Edits to a minibinder against a Bacillales thioesterase domain-containing protein

An arginine in a loop is the most distinctive residue of this site on a thioesterase domain-containing protein from Bacillales. Around it lie a second arginine, two phenylalanines and a helical surface of mixed charge. All structures and effects described here come from computational prediction, and none has been measured.

Target sequence: MNHEIRVRVRFCETDMAGHINNTSYFIYLEEARGKFFQEVIPEELNSSGQFILASTKCDFVSQAYFGQELIVSSWVSHIGNSSFYFTHSIEAANTGERIADSEAVVVHFNYEAQKSETIPQHLRDALESHLVQNS

Starting binder, 91 residues: GKKFKNGVVAVKEIQERFENGKEVYEVEVYALKPDGKPLPLPSFKPESPETGKPLPNPAYFDEKFYDLEKAEKYAEKYFNEVIKAVEELLQ

The two are predicted to dock like this:
């Protein structure tokens, strides 16, 4: 099941030509992951950060512009023992044009022990409700 | 927004964003030239809602609020000030 947020590109998120800065995509992706956690697993949405972003990548497909409204879609694409993958798509809200694609690897982490831990079953169940398995 | 006869546009926007685990309301108020680029407004002098001091970027008002009603109040206030500044510039 896809989770969505909407963002409108702010003036400060663009260069002087009005084209979105590539670093701004990562800001939107971070917002999307944060909203996902708040809405899908609210007991885990705390300042403690039980999940750590281990890696992320973004493929920039088309330009986006100041004032443009974007839809950021997020889903779980793989669930491992102590980690899971987000896949993200950024599209223009008015046309559906593909703007960017992204993946992120997130690890369930114990800050006191300084190591990864198995994803507890209740969190796994919540993540599975958003798992999209493609062949 | 308000469109002037010469193609200048005054813009007022509030968008909900998500930062550090909470909802924020970001208010942007500014003017655009007909080509869509920012219009400098020498008489537009927005102030920080928190400190009352001049903001470092006089080209537009761009501030975060955690209260929607407060965001709407400041958006309207500075929208009117941008309109006035555009009118003064075009006189």
């Amino acid at each position: 099941m896809n989770h969505e947020i909407r963002v409108r590109v702010r003036f400060c998120e663009t260069d002087m030509a009005g084209h979105i800065n590539n670093t701004s995509y990562f800001i939107y992706l971070e917002e999307a992951r944060g909203k996902f956690f708040q809405e899908v697993i609210p007991e885990e949405l705390n300042s403690s950060g039980q999940f750590i972003l281990a890696s992320t990548k973004c493929d920039f497909v088309s330009q986006a512009y100041f004032g443009q409204e974007l839809i950021v879609s997020s889903w779980v694409s793989h669930i491992g023992n102590s980690s899971f993958y987000f896949t993200h798509s950024i599209e223009a809200a008015n046309t559906g044009e593909r703007i960017a694609d992204s993946e992120a690897v997130v690890v369930h982490f114990n800050y006191e022990a300084q190591k990864s831990e198995t994803i507890p079953q209740h969190l796994r169940d919540a993540l599975e409700s958003h798992l999209v398995q493609n062949s | 927004g308000k469109k002037f006869k010469n193609g200048v546009v005054a813009v007022k926007e509030i968008q909900e964003r998500f930062e550090n685990g909470k909802e924020v309301y970001e208010v942007e108020v500014y003017a655009l030239k007909p080509d869509g680029k920012p219009l400098p407004l020498p008489s537009f002098k927005p102030e920080s809602p928190e400190t009352g001091k001049p903001l470092p970027n006089p080209a537009y008002f761009d501030e975060k609020f955690y209260d929607l009603e407060k965001a709407e109040k400041y958006a309207e206030k500075y929208f009117n000030e941008v309109i006035k500044a555009v009118e003064e510039l075009l006189q």

The loop arginine is target R10. Each mutant is made from, and compared with, the current lead, initially the starting binder. All edits are to the binder.

The mutant E13L/E23S/L32I is predicted to be harmful. Binder E13 (strand 2) and E23 (strand 3) form salt bridges with target R8 and K35, while L32 only grazes target F66. Removing both charges may be why no reliable complex emerges, but the edits cannot be separated.

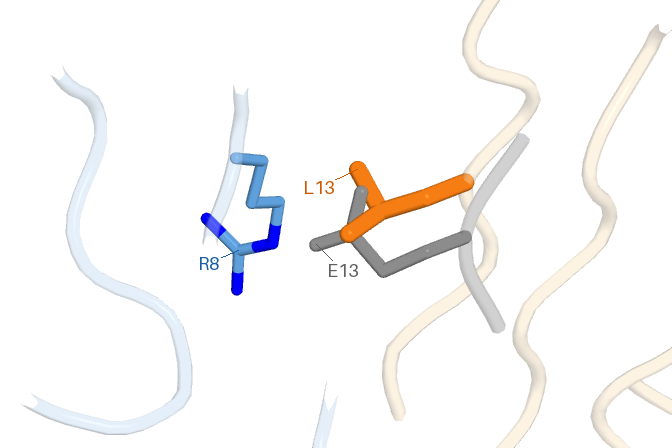
E13L beside target R8, with the old side chain gray, the new one orange and target residues blue. In every panel, a dashed line is a polar contact in that particular model; some don't hold up in repeat predictions, and the text doesn't count them.

R17Q/Y30F/P38M is less likely to bind, by the model. Binder R17, on strand 2, pairs with target E13 and E31; Y30, on strand 3, rests against target F66; and P38, in a loop, meets target F11. The mutant gives up a positive charge and cannot be placed with confidence.

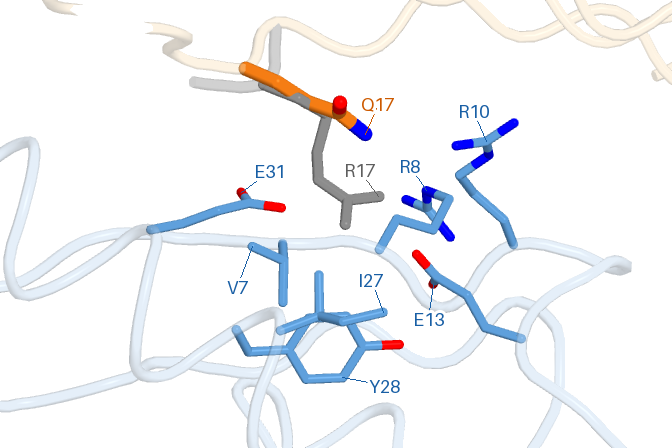
R17Q overlaid on the earlier pose, near target R10, E13 and E31.

E28D is predicted to be beneficial and becomes the current lead. On strand 3, the glutamate lies against target R10 and hydrogen-bonds to the backbone of target F11. Aspartate instead forms a salt bridge with R10, suggesting that the shorter side chain positions its charge better.

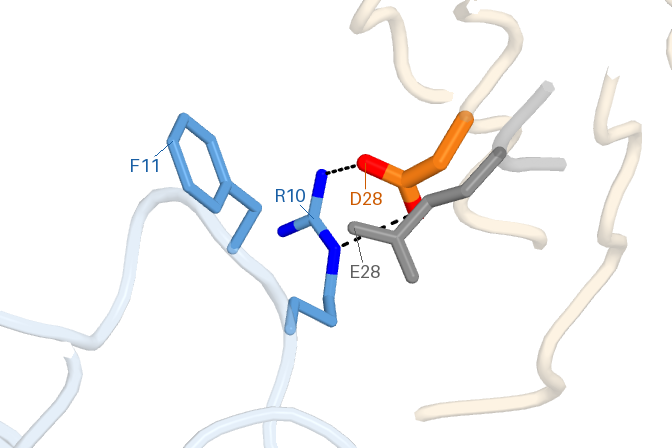
E28D with target R10 and F11.

The combination E23R/E26N/P38L is predicted to be neutral and is not kept. Binder R23 trades the salt bridge with target K35 for one with target E31, which binder R17 loses. It also hydrogen-bonds to target Q38, but sits near the like charge of K35. On strand 3, N26 replaces a salt bridge to target R10 with a hydrogen bond, while L38 still meets target F11. Gains and losses may cancel.

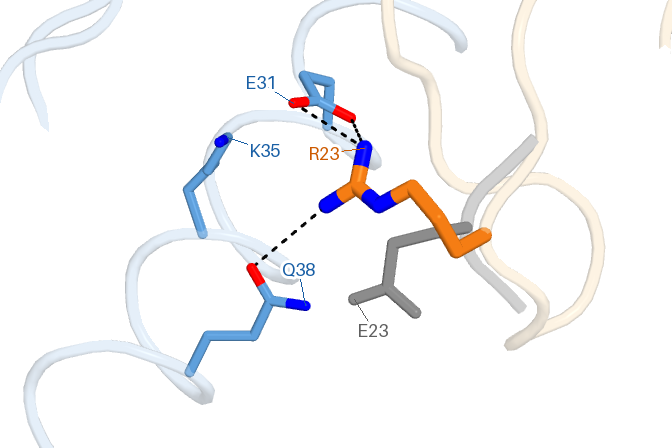
E23R near target E31, K35 and Q38, with the old binder overlaid on the new pose.

Q15M is predicted to be strongly deleterious. The glutamine, on strand 2, lies along target R8 and hydrogen-bonds to its backbone. Methionine is similar in length but lacks the amide, and it yields no dependable pose, so the polar tip probably matters.

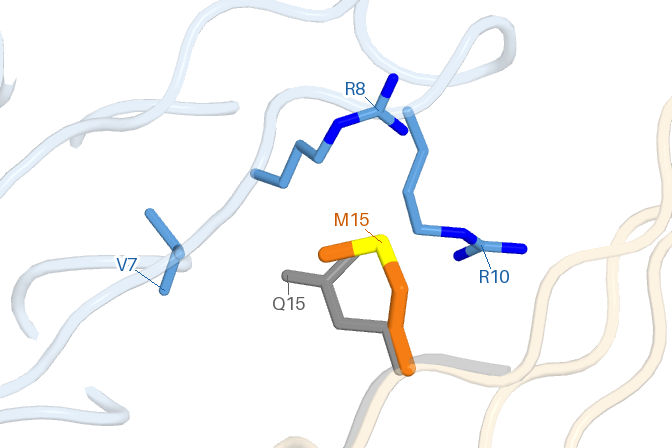
Q15M overlaid on the earlier pose, with target V7, R8 and R10.

By the model, E13D/R17I/D62E is far less likely to bind. The acids that pair with target R8 (binder E13) and R10 (binder D62, strand 4) change only in length, whereas isoleucine cannot reproduce the salt bridges of binder R17. That loss may explain the lack of a credible complex, although it is not isolated here.

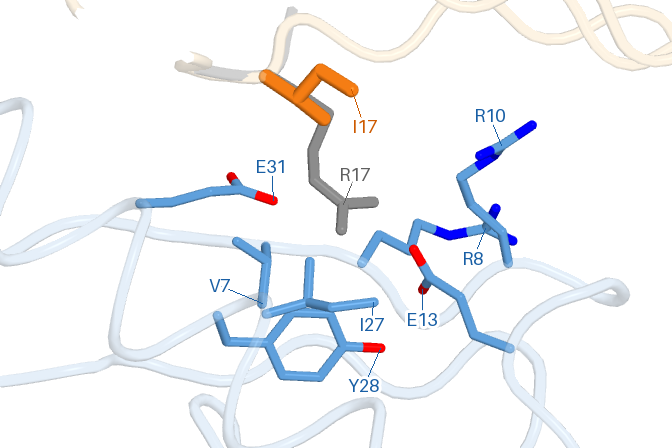
R17I overlaid on the earlier pose, near target E13, Y28 and E31.

E13D/E26A/V27T is predicted to be very helpful, and all three edits are carried forward. Binder D13 keeps the salt bridge with target R8. A26 gives up its bridge to target R10 but still lies against it, and position 27 remains marginal to the interface. Binder K64 also comes close to R10, despite their like charges. These contacts do not explain so large a gain.

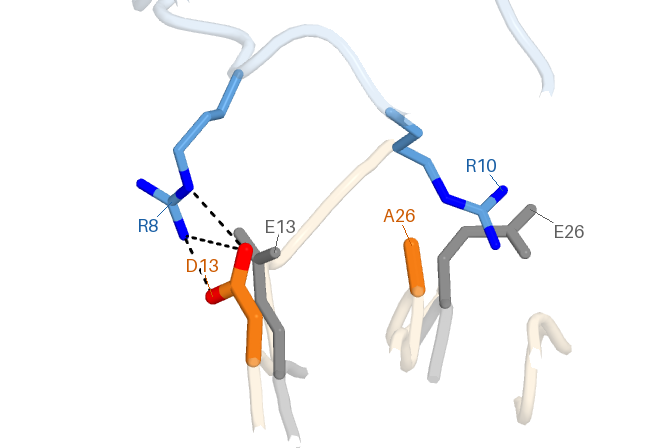
E26A and E13D with target R8 and R10.

For I14R/R17Q/Y60W, the predicted effect is very harmful, with no trustworthy pose. In the current lead, binder I14 only brushes target R8, and the loop residue Y60 touches target F11 and hydrogen-bonds to its backbone. Losing the salt bridges of binder R17 is again a plausible cause, though the added charge or larger ring could contribute.

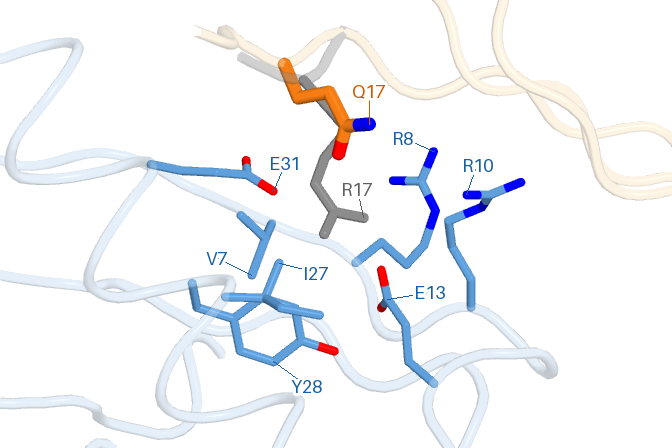
R17Q overlaid on the earlier pose, among target V7, E13, Y28 and E31.

D13N/Q15N/Y60M is predicted to be strongly deleterious. Binder N13 touches target R8 without a salt bridge, and M60 touches target F11 without the backbone hydrogen bond. N15 preserves its hydrogen bond to the R8 backbone, so the two lost polar contacts are the more visible suspects.

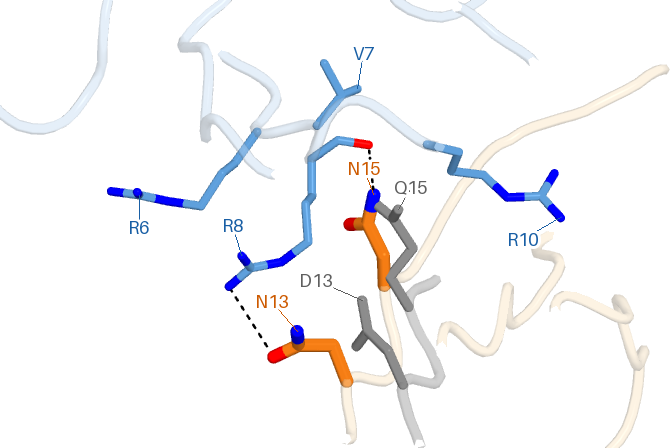
Q15N and D13N near target V7, R8 and R10.

The model makes Q15E/Y30F/K64R much less likely to bind and finds no reliable placement. Glutamate at binder position 15 cannot donate a hydrogen bond to the target R8 backbone. F30 drops a hydroxyl near target F66, and R64, on strand 4, keeps a positive charge at a position beside target R10. Their separate effects are unknown.

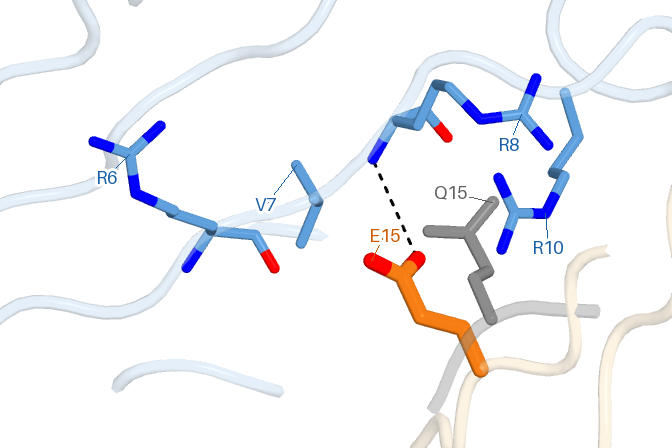
Q15E with target R6, V7, R8 and R10.

F18M/A26R/Y30F is predicted to be harmful. Binder F18, on strand 2, covers target G34, K35 and Q38. Methionine keeps the backbone hydrogen bond to target E31 and lies against that residue, but misses Q38. Binder R26 brings a like charge to target R10, and binder D28 stops packing there. These changes may outweigh the new contact between F30 and target F11 and the salt bridge between binder D62 and R10.

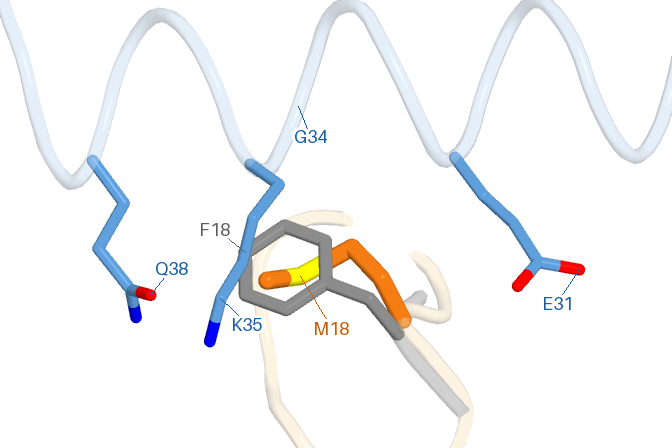
F18M against target E31, G34, K35 and Q38.

The mutant Q15K/R17G/E23G is predicted to be very harmful and has no convincing pose. Lysine puts a positive charge where binder Q15 meets target R8. The glycines remove salt bridges to target E13, E31 and K35, and may also loosen the binder's strands.

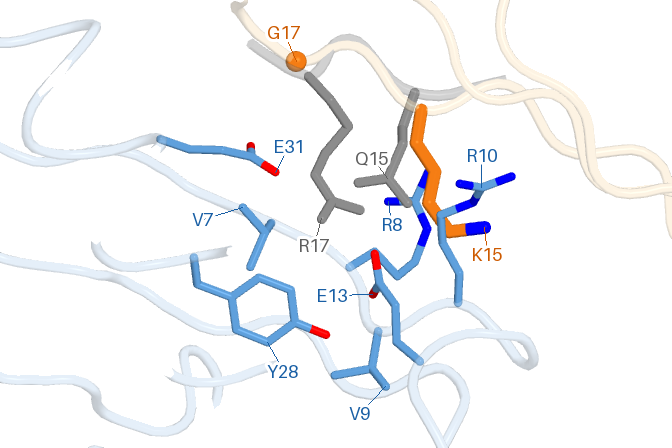
Q15K and R17G overlaid on the earlier pose, near target R8, E13 and E31.

K64E is less likely to bind, by the model. It turns a like-charge contact with target R10 into a salt bridge, which looks favorable locally. However, binder R17 loses its bridge to target E31, so a shift elsewhere in the interface may cost more than the new pair provides.

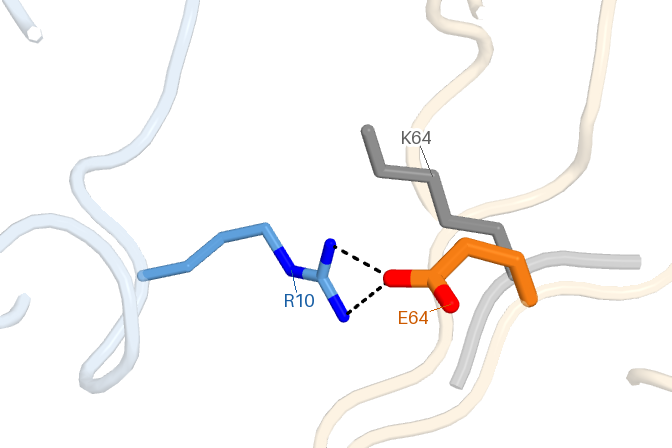
K64E beside target R10.

E19A/P38L/N57I is predicted to be helpful and becomes the current lead. Binder position 19 has no stable target contact before or after. In the loops, L38 reaches target F66 as well as F11, and I57 settles against target F11 and C12, where asparagine only skims F11. Fuller coverage of this hydrophobic patch is a likely reason, although no edit is isolated.

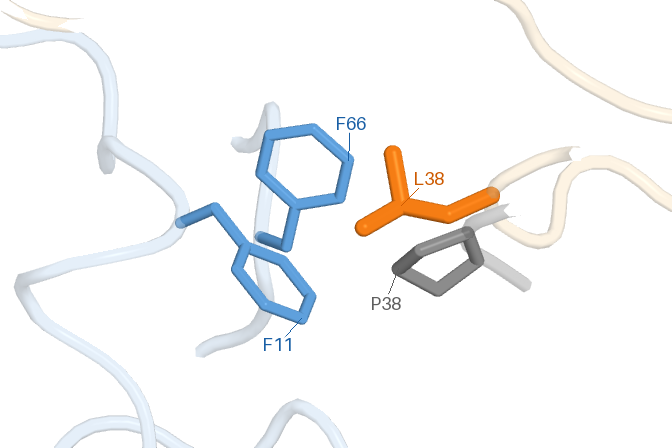
P38L with target F11 and F66.

Q15D/G21N/K64Q is predicted to be highly deleterious. Binder D15 gains a salt bridge with target R8 but loses the hydrogen bond to its backbone. Q64 largely withdraws from target R10, and loop position 21 exchanges a faint contact with target Q38 for one with L45. The new bridge apparently cannot make up for the rest.

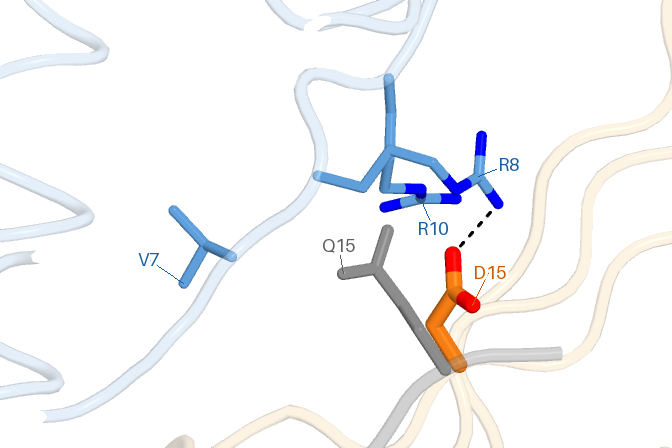
Q15D with target V7, R8 and R10.

R17Q alone is far less likely to bind, by the model, and gives no reliable complex. The binder arginine lies against target V7, Y28 and E31 and bridges to target E13 and E31. Glutamine is shorter and uncharged, and its result suggests that these contacts outweigh any repulsion from nearby target R10. It also supports the suspicion raised by the earlier mutants that replace R17.

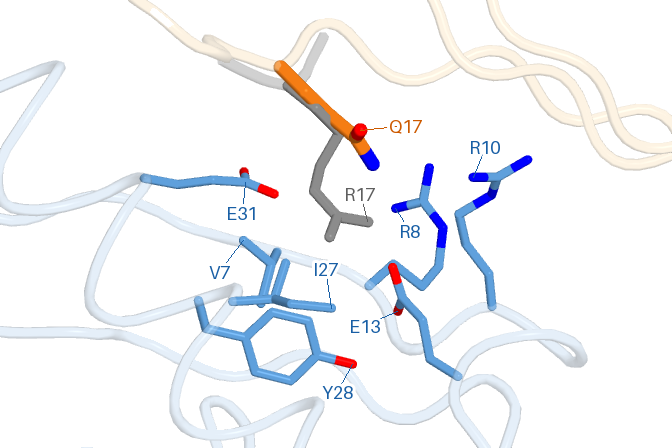
R17Q overlaid on the earlier pose, with target V7, R10, E13, Y28 and E31.

The best design overall carries E13D, E19A, E26A, V27T, E28D, P38L and N57I. Its modelled interface is confident, and it is predicted to be far more likely to bind than the starting binder.

Final sequence: GKKFKNGVVAVKDIQERFANGKEVYATDVYALKPDGKLLPLPSFKPESPETGKPLPIPAYFDEKFYDLEKAEKYAEKYFNEVIKAVEELLQ

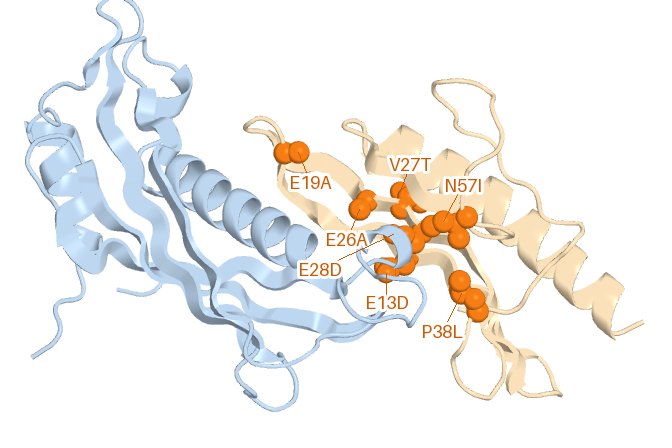
The final complex, with the target pale blue, the binder pale orange and side chains that differ from the start as orange spheres.

Against this target, the predictions favor a binder with arginine at position 17 to pair with target E13 and E31, glutamine at 15 to hydrogen-bond to the target R8 backbone, and aspartate at 28 to pair with target R10. With support only from combined edits, they also favor aspartate at 13 facing target R8, a small residue at 26, and hydrophobic side chains at 38 and 57 over target F11, C12 and F66. Binder F18 and E23 on the helical surface, and Y30 and Y60 at the phenylalanines, complete the interface.

The predictions argue against replacing binder Q15 or R17, and against adding acids simply because a target arginine is near. Binder K64 is predicted to serve better than glutamate beside target R10, so a new salt bridge must be weighed against what changes around it.